# Varying a nanobody against a DUF6504 domain-containing protein

The target is a bacterial DUF6504 domain-containing protein: MAESIKEDIKVIAVFDKGVKPVKFRWRGRLFAITEVTHTWSSREGSSSILHFSVTDGASLFELVYNQASMRWSIEASE

The starting nanobody, numbered sequentially along its chain, is: QVQLQESGGGLVQAGGSLRLSCAASGNISSINDMGWYRQAPGKEREFVAAIHRDGKPYYADSVKGRFTISRDNAKNTVYLQMNSLKPEDTAVYYCASTSGRYWGQGTQVTVSS

All structures and effects described here are computed predictions, untested by experiment.

## Aspartate 33 to threonine and histidine 52 to phenylalanine

The binder's Asp33, in CDR1, hydrogen-bonds to target Ser53, while its His52, in CDR2, lies against target His38 and Trp40. Replacing both appears to impair predicted binding, and the starting sequence remains the parent. No reliable pose emerges, and the paired replacements cannot be judged separately.

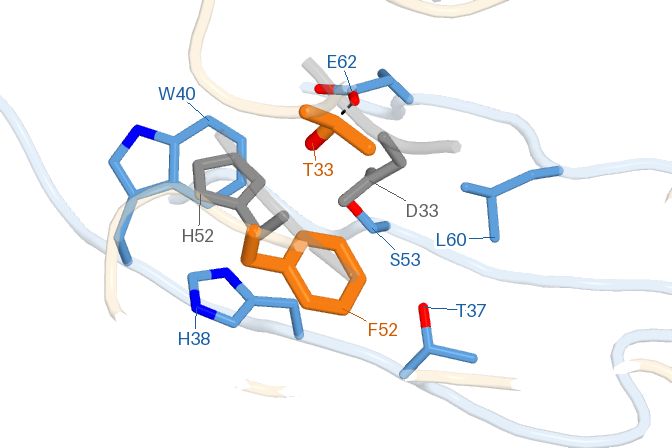
Aspartate 33 to threonine and histidine 52 to phenylalanine near target His38, Trp40 and Ser53, with old side chains gray, new ones orange and target residues blue. The close-ups each come from a single predicted structure, whose polar contacts are dashed; the text goes by what most predictions agree on, which may be fewer bonds.

## Aspartate 54 to serine

Asp54, in CDR2, rests against target His38 and hydrogen-bonds to it. With serine here, the binder is predicted to hold the target far less firmly, so the parent stays. The pose is uncertain, but serine may lack the reach or charge that suits this site.

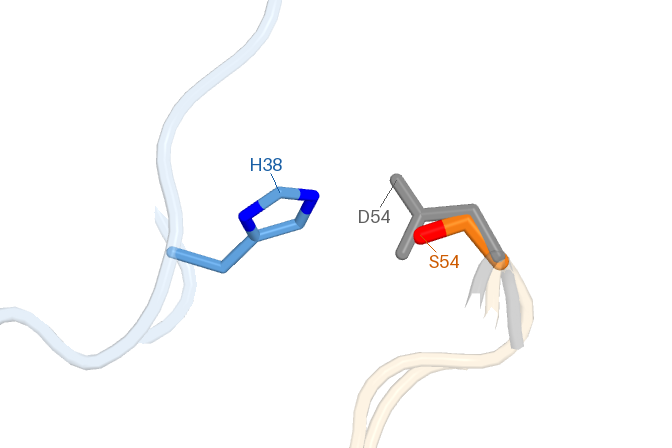
Aspartate 54 to serine beside target His38, with the variant laid onto the parent's pose.

## Tyrosine 58 to arginine

The binder's Tyr58, in CDR2, contacts target Glu35 and Thr37, hydrogen-bonding to the glutamate. With arginine, the modelled interaction is severely undermined, and the replacement is dropped. One might expect a salt bridge to Glu35, but no dependable pose forms. Perhaps a long, charged chain fits poorly beside Thr37.

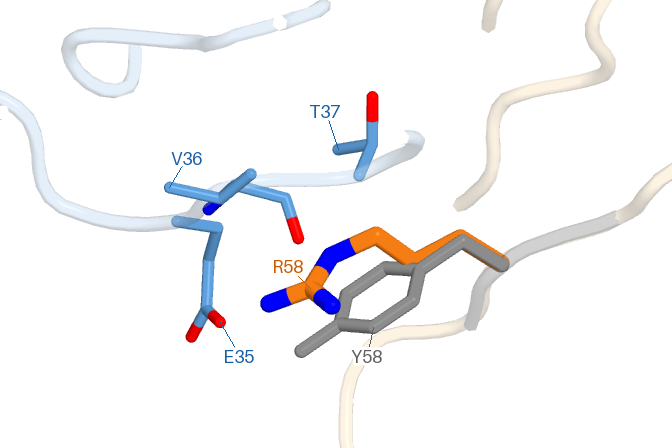
Tyrosine 58 to arginine near target Glu35 and Thr37, with the variant laid onto the parent's pose.

## Tyrosine 58 to alanine and arginine 101 to glutamine

The binder's Tyr58 lies on target Glu35 and Thr37, and its Arg101, in CDR3, sits near a like charge, target Arg29. In the calculations, these replacements appear to boost binding, and the variant becomes the parent sequence.

Ala58 still touches Thr37, and Gln101 grazes target Trp26. The binder's framework residues Tyr37, Arg45 and Phe47 gain hydrogen bonds to the backbone of target Leu60, Ala58 and Gly57, respectively. Less bulk and less repulsion may let the framework settle in, though neither replacement can be credited alone.

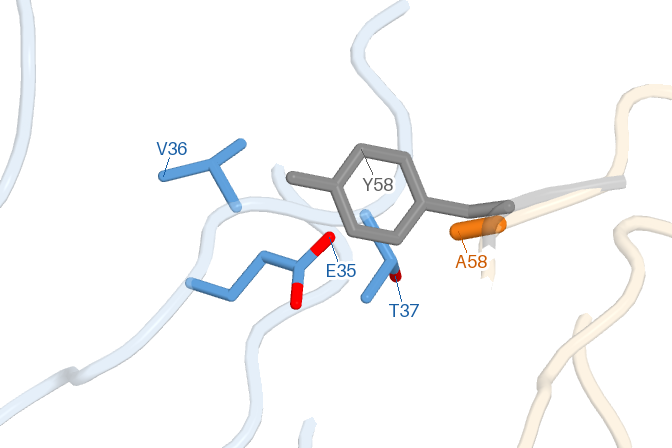
Tyrosine 58 to alanine beside target Glu35, Val36 and Thr37.

## Aspartate 33 to threonine

In this parent, the binder's Asp33 bonds to target Ser53 and also touches target Leu60. Judged against it, the threonine variant's predicted hold is firmer, and it becomes the new parent.

Thr33 keeps the hydrogen bond and packs against both residues, while the binder's Ala50 shifts from Leu60 to target Thr37. A small, uncharged hydroxyl side chain probably suits a leucine neighbor better than a carboxylate does. This casts suspicion on Phe52 in the first variant, although the background differs.

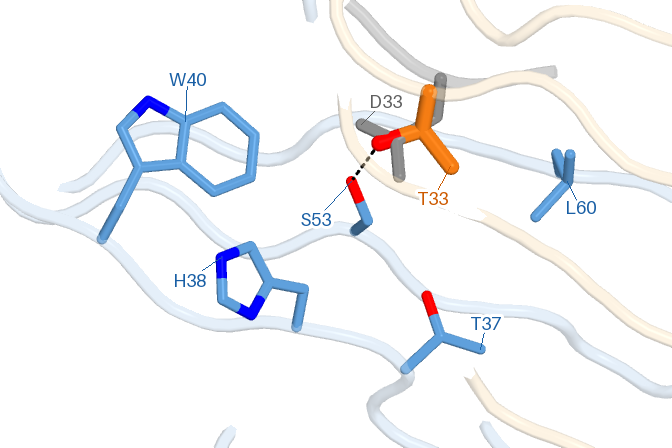
Aspartate 33 to threonine near target Ser53 and Leu60.

## Histidine 52 to threonine

The binder's His52 sits against the rings of target His38 and Trp40. Threonine probably leaves the modelled binder holding far less tightly, and histidine stays. There is no trustworthy pose, but a short, branched side chain is unlikely to reproduce the packing of a flat imidazole.

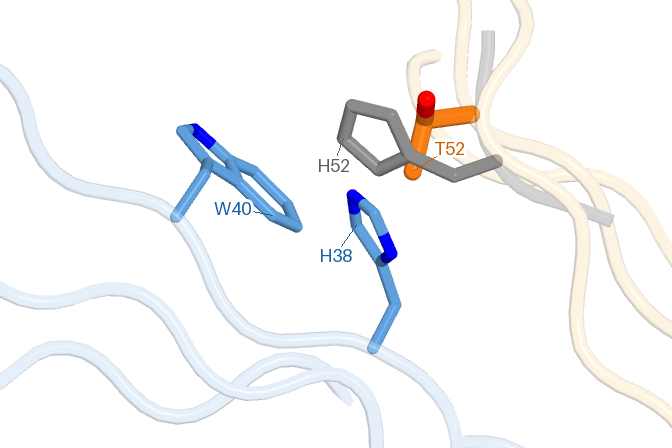
Histidine 52 to threonine beside target His38 and Trp40.

## Tyrosine 102 to aspartate

Tyr102, in CDR3, touches and hydrogen-bonds to target Ser77. Aspartate appears to have essentially no effect on predicted binding, so the parent is kept.

Asp102 makes no consistent target contact. Elsewhere, the binder's Asp54 and Lys56 lose their side-chain contacts with target His38, while Lys56 gains a backbone hydrogen bond to it and the binder's Asn27 bonds to the backbone of target Ala2. The Ser77 contact seems dispensable.

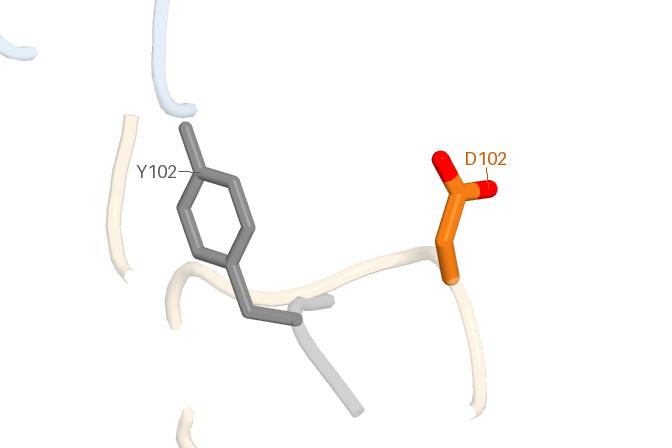
Tyrosine 102 to aspartate, with the old binder laid onto the new pose and no target residue close enough to draw.

## Lysine 56 to arginine

Lys56, in CDR2, leans on target His38. With arginine, the binder is expected to hold the target about as firmly, and the parent is unchanged.

Arg56 keeps that packing, bonds to His38 through its own backbone and reaches the backbone of target Thr39. The binder's Asp54 loses its His38 contacts, so gains and losses may cancel.

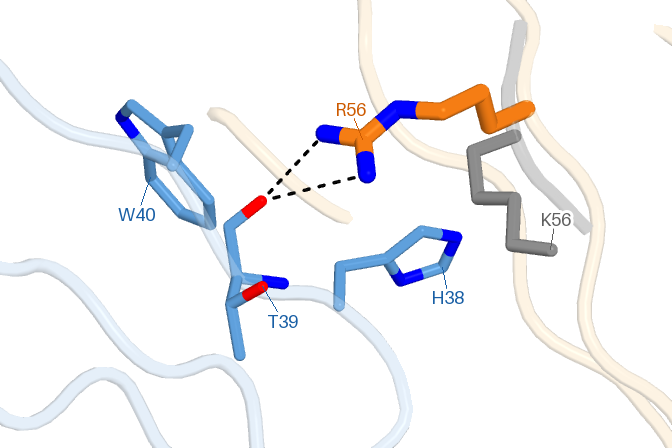
Lysine 56 to arginine near target His38, Thr39 and Trp40.

## Threonine 98 to histidine and glutamine 101 to arginine

In CDR3, Thr98 nestles against target Leu60, Phe61 and Glu62, and Gln101 now rests on target Trp26. Owing to these replacements, the computed interaction is undermined, and neither is kept.

His98 contacts Glu62 and target Glu75 but leaves the hydrophobic pair. Arg101 approaches target Arg27, and the binder's Tyr102 loses its bond to target Ser77. Lost packing and renewed repulsion could both contribute.

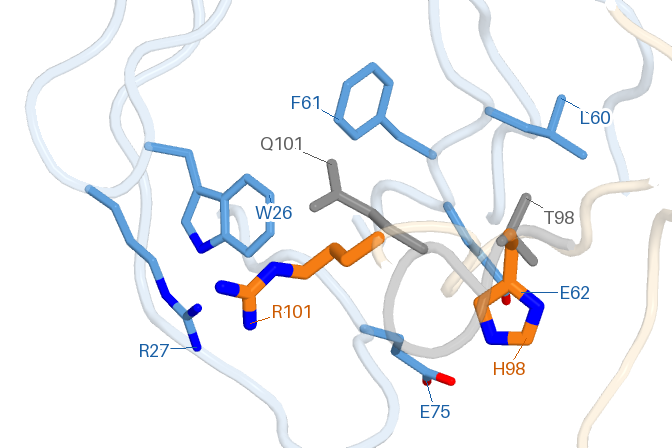
Threonine 98 to histidine and glutamine 101 to arginine near target Trp26, Arg27, Leu60, Phe61, Glu62 and Glu75.

## Histidine 52 to valine

Valine puts a small hydrophobic group where the binder's His52 meets target His38 and Trp40. In the model, this appears to compromise binding badly, and the parent stands. No convincing pose results. Valine is shaped like threonine, so their shared outcome suggests that threonine's hydroxyl is not the main difficulty.

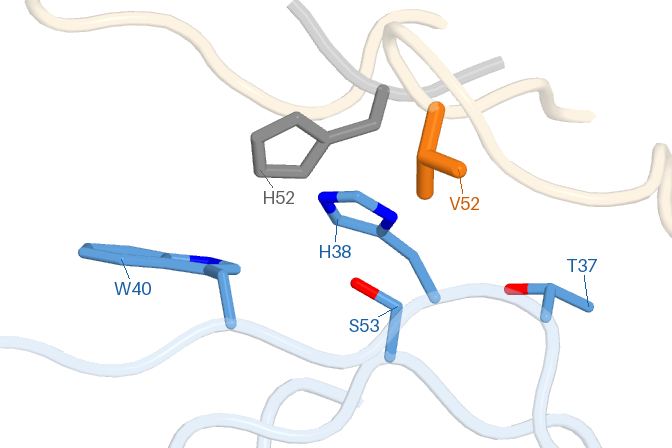
Histidine 52 to valine near target His38 and Trp40.

## Histidine 52 to leucine

Leucine offers target His38 and Trp40 something closer in size to the binder's His52. Compared with the parent, this variant's predicted hold is far looser, and it is set aside. Again the pose is unresolved. Taken with threonine, valine and, less cleanly, phenylalanine, this suggests a site that needs a ring both flat and polar.

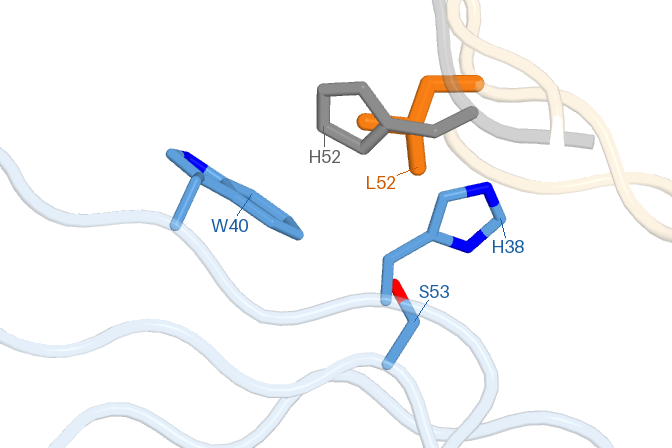
Histidine 52 to leucine near target His38, Trp40 and Ser53.

## Threonine 33 to leucine

The binder's Thr33 bonds to target Ser53 and packs against it and Leu60. Leucine is expected to leave the binder attached much less tightly, so threonine is retained. The complex cannot be modelled reliably, but leucine is bulkier and cannot make the hydrogen bond that aspartate and threonine both supply.

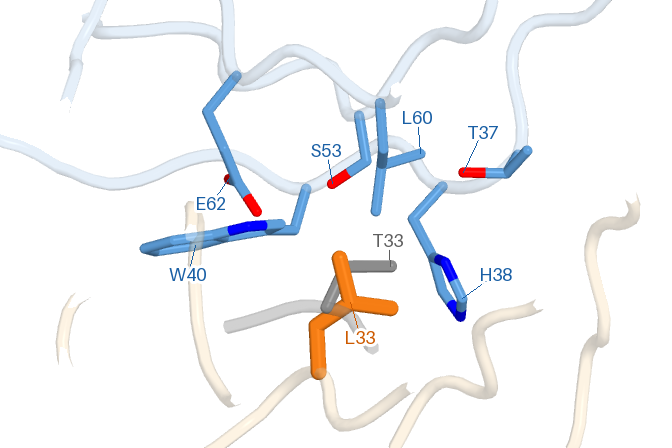
Threonine 33 to leucine near target Ser53 and Leu60.

## Aspartate 54 to asparagine and glutamine 101 to lysine

The binder's Asp54 bonds to target His38, and its Gln101 lies on target Trp26. This pair of replacements appears to impair predicted binding severely and is discarded.

Without a credible pose, the cause stays open. Asn54 removes a negative charge, as serine did, and Lys101 restores a positive one near the target's arginines. If position 54 is responsible, its His38 bond is an incomplete explanation, since the Asp102 and Arg56 variants lose it without evident cost.

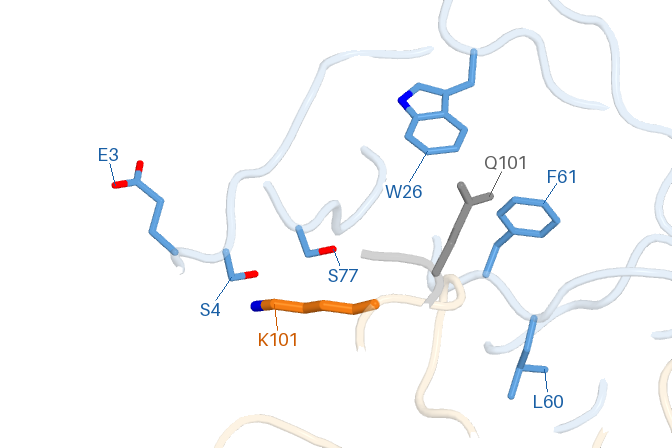
Glutamine 101 to lysine near target Trp26 and Phe61.

## Tyrosine 59 to leucine

Tyr59, in CDR2, only brushes target Glu35. With leucine, the binder is predicted to hold the target more firmly, and this becomes the parent sequence. Leu59 is equally peripheral, and the binder's Tyr102 stops packing against target Ser77. The contacts do not explain the gain.

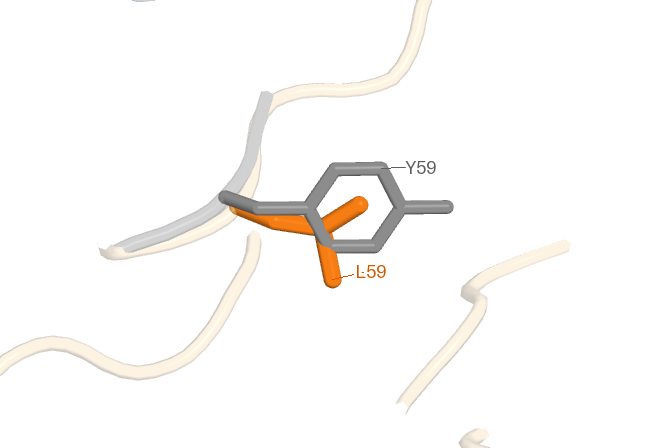
Tyrosine 59 to leucine, with no target residue close enough to draw.

## Serine 99 to glycine

Ser99, in CDR3, skims target Glu62, Glu75 and Ala76. With glycine, the modelled interaction is essentially undisturbed, and the parent stays. Gly99 has only glancing contacts with target Ser4, Glu75, Ala76 and Ser77, so the serine side chain probably contributes little.

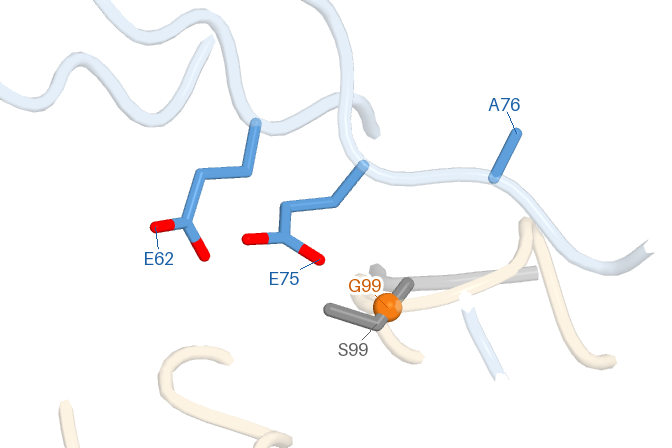
Serine 99 to glycine near target Glu62, Glu75 and Ala76.

## Threonine 98 to methionine

The binder's Thr98 fits against target Leu60, Phe61 and Glu62. By the calculations, methionine appears to compromise binding heavily, and it is not adopted.

Met98 contacts target Ser77 instead, and the binder's Gln101 loses a contact with Phe61. Like histidine, methionine leaves the Leu60 and Phe61 patch, suggesting that there is room only for a compact side chain.

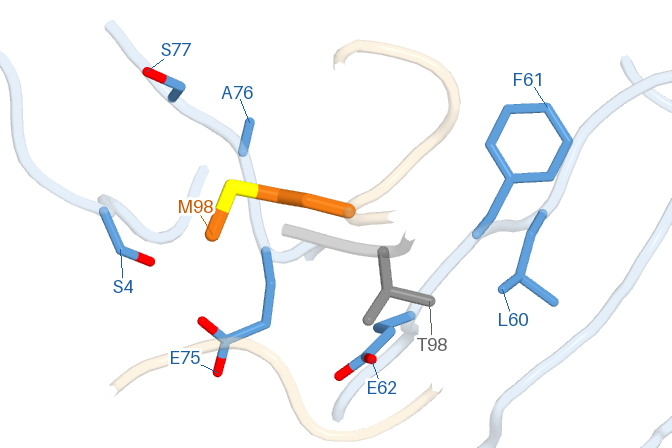
Threonine 98 to methionine near target Leu60, Phe61, Glu62 and Ser77.

## The resulting design

The best design overall is the Leu59 variant, which also carries Thr33, Ala58 and Gln101. It has a confidently modelled interface and is predicted to bind far better than the starting nanobody.

Its sequence is: QVQLQESGGGLVQAGGSLRLSCAASGNISSINTMGWYRQAPGKEREFVAAIHRDGKPALADSVKGRFTISRDNAKNTVYLQMNSLKPEDTAVYYCASTSGQYWGQGTQVTVSS

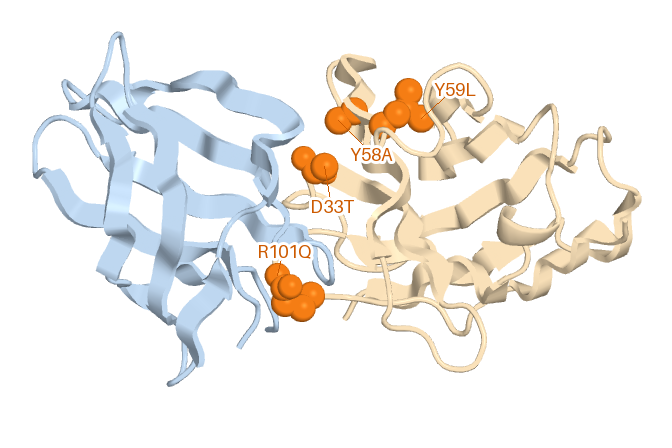
The final complex, with the target pale blue, the binder pale orange and side chains that differ from the start as orange spheres.

## What this target wants from a binder

The predictions favor a binder that covers the target's strands with its CDRs while framework residues Tyr37, Arg45, Phe47 and Trp103 grip the target's Gly57 to Leu60 segment. Those framework residues go unvaried here, as does the binder's Asn32, which bonds to target Glu62.

Among the varied binder positions, the models prefer histidine at 52 against target His38 and Trp40, aspartate at 54, a small hydrogen-bonding residue at 33 for target Ser53, and compact threonine at 98 against target Leu60 and Phe61. Alanine at 58 and neutral glutamine at 101 are favored as a pair, and leucine at 59 for reasons unknown. Positions 56, 99 and 102 tolerate the replacements tried.

The predictions argue against bulk at 33 or 98, aliphatic side chains at 52, arginine at 58 and, more tentatively, a positive charge at 101 near the target's arginines.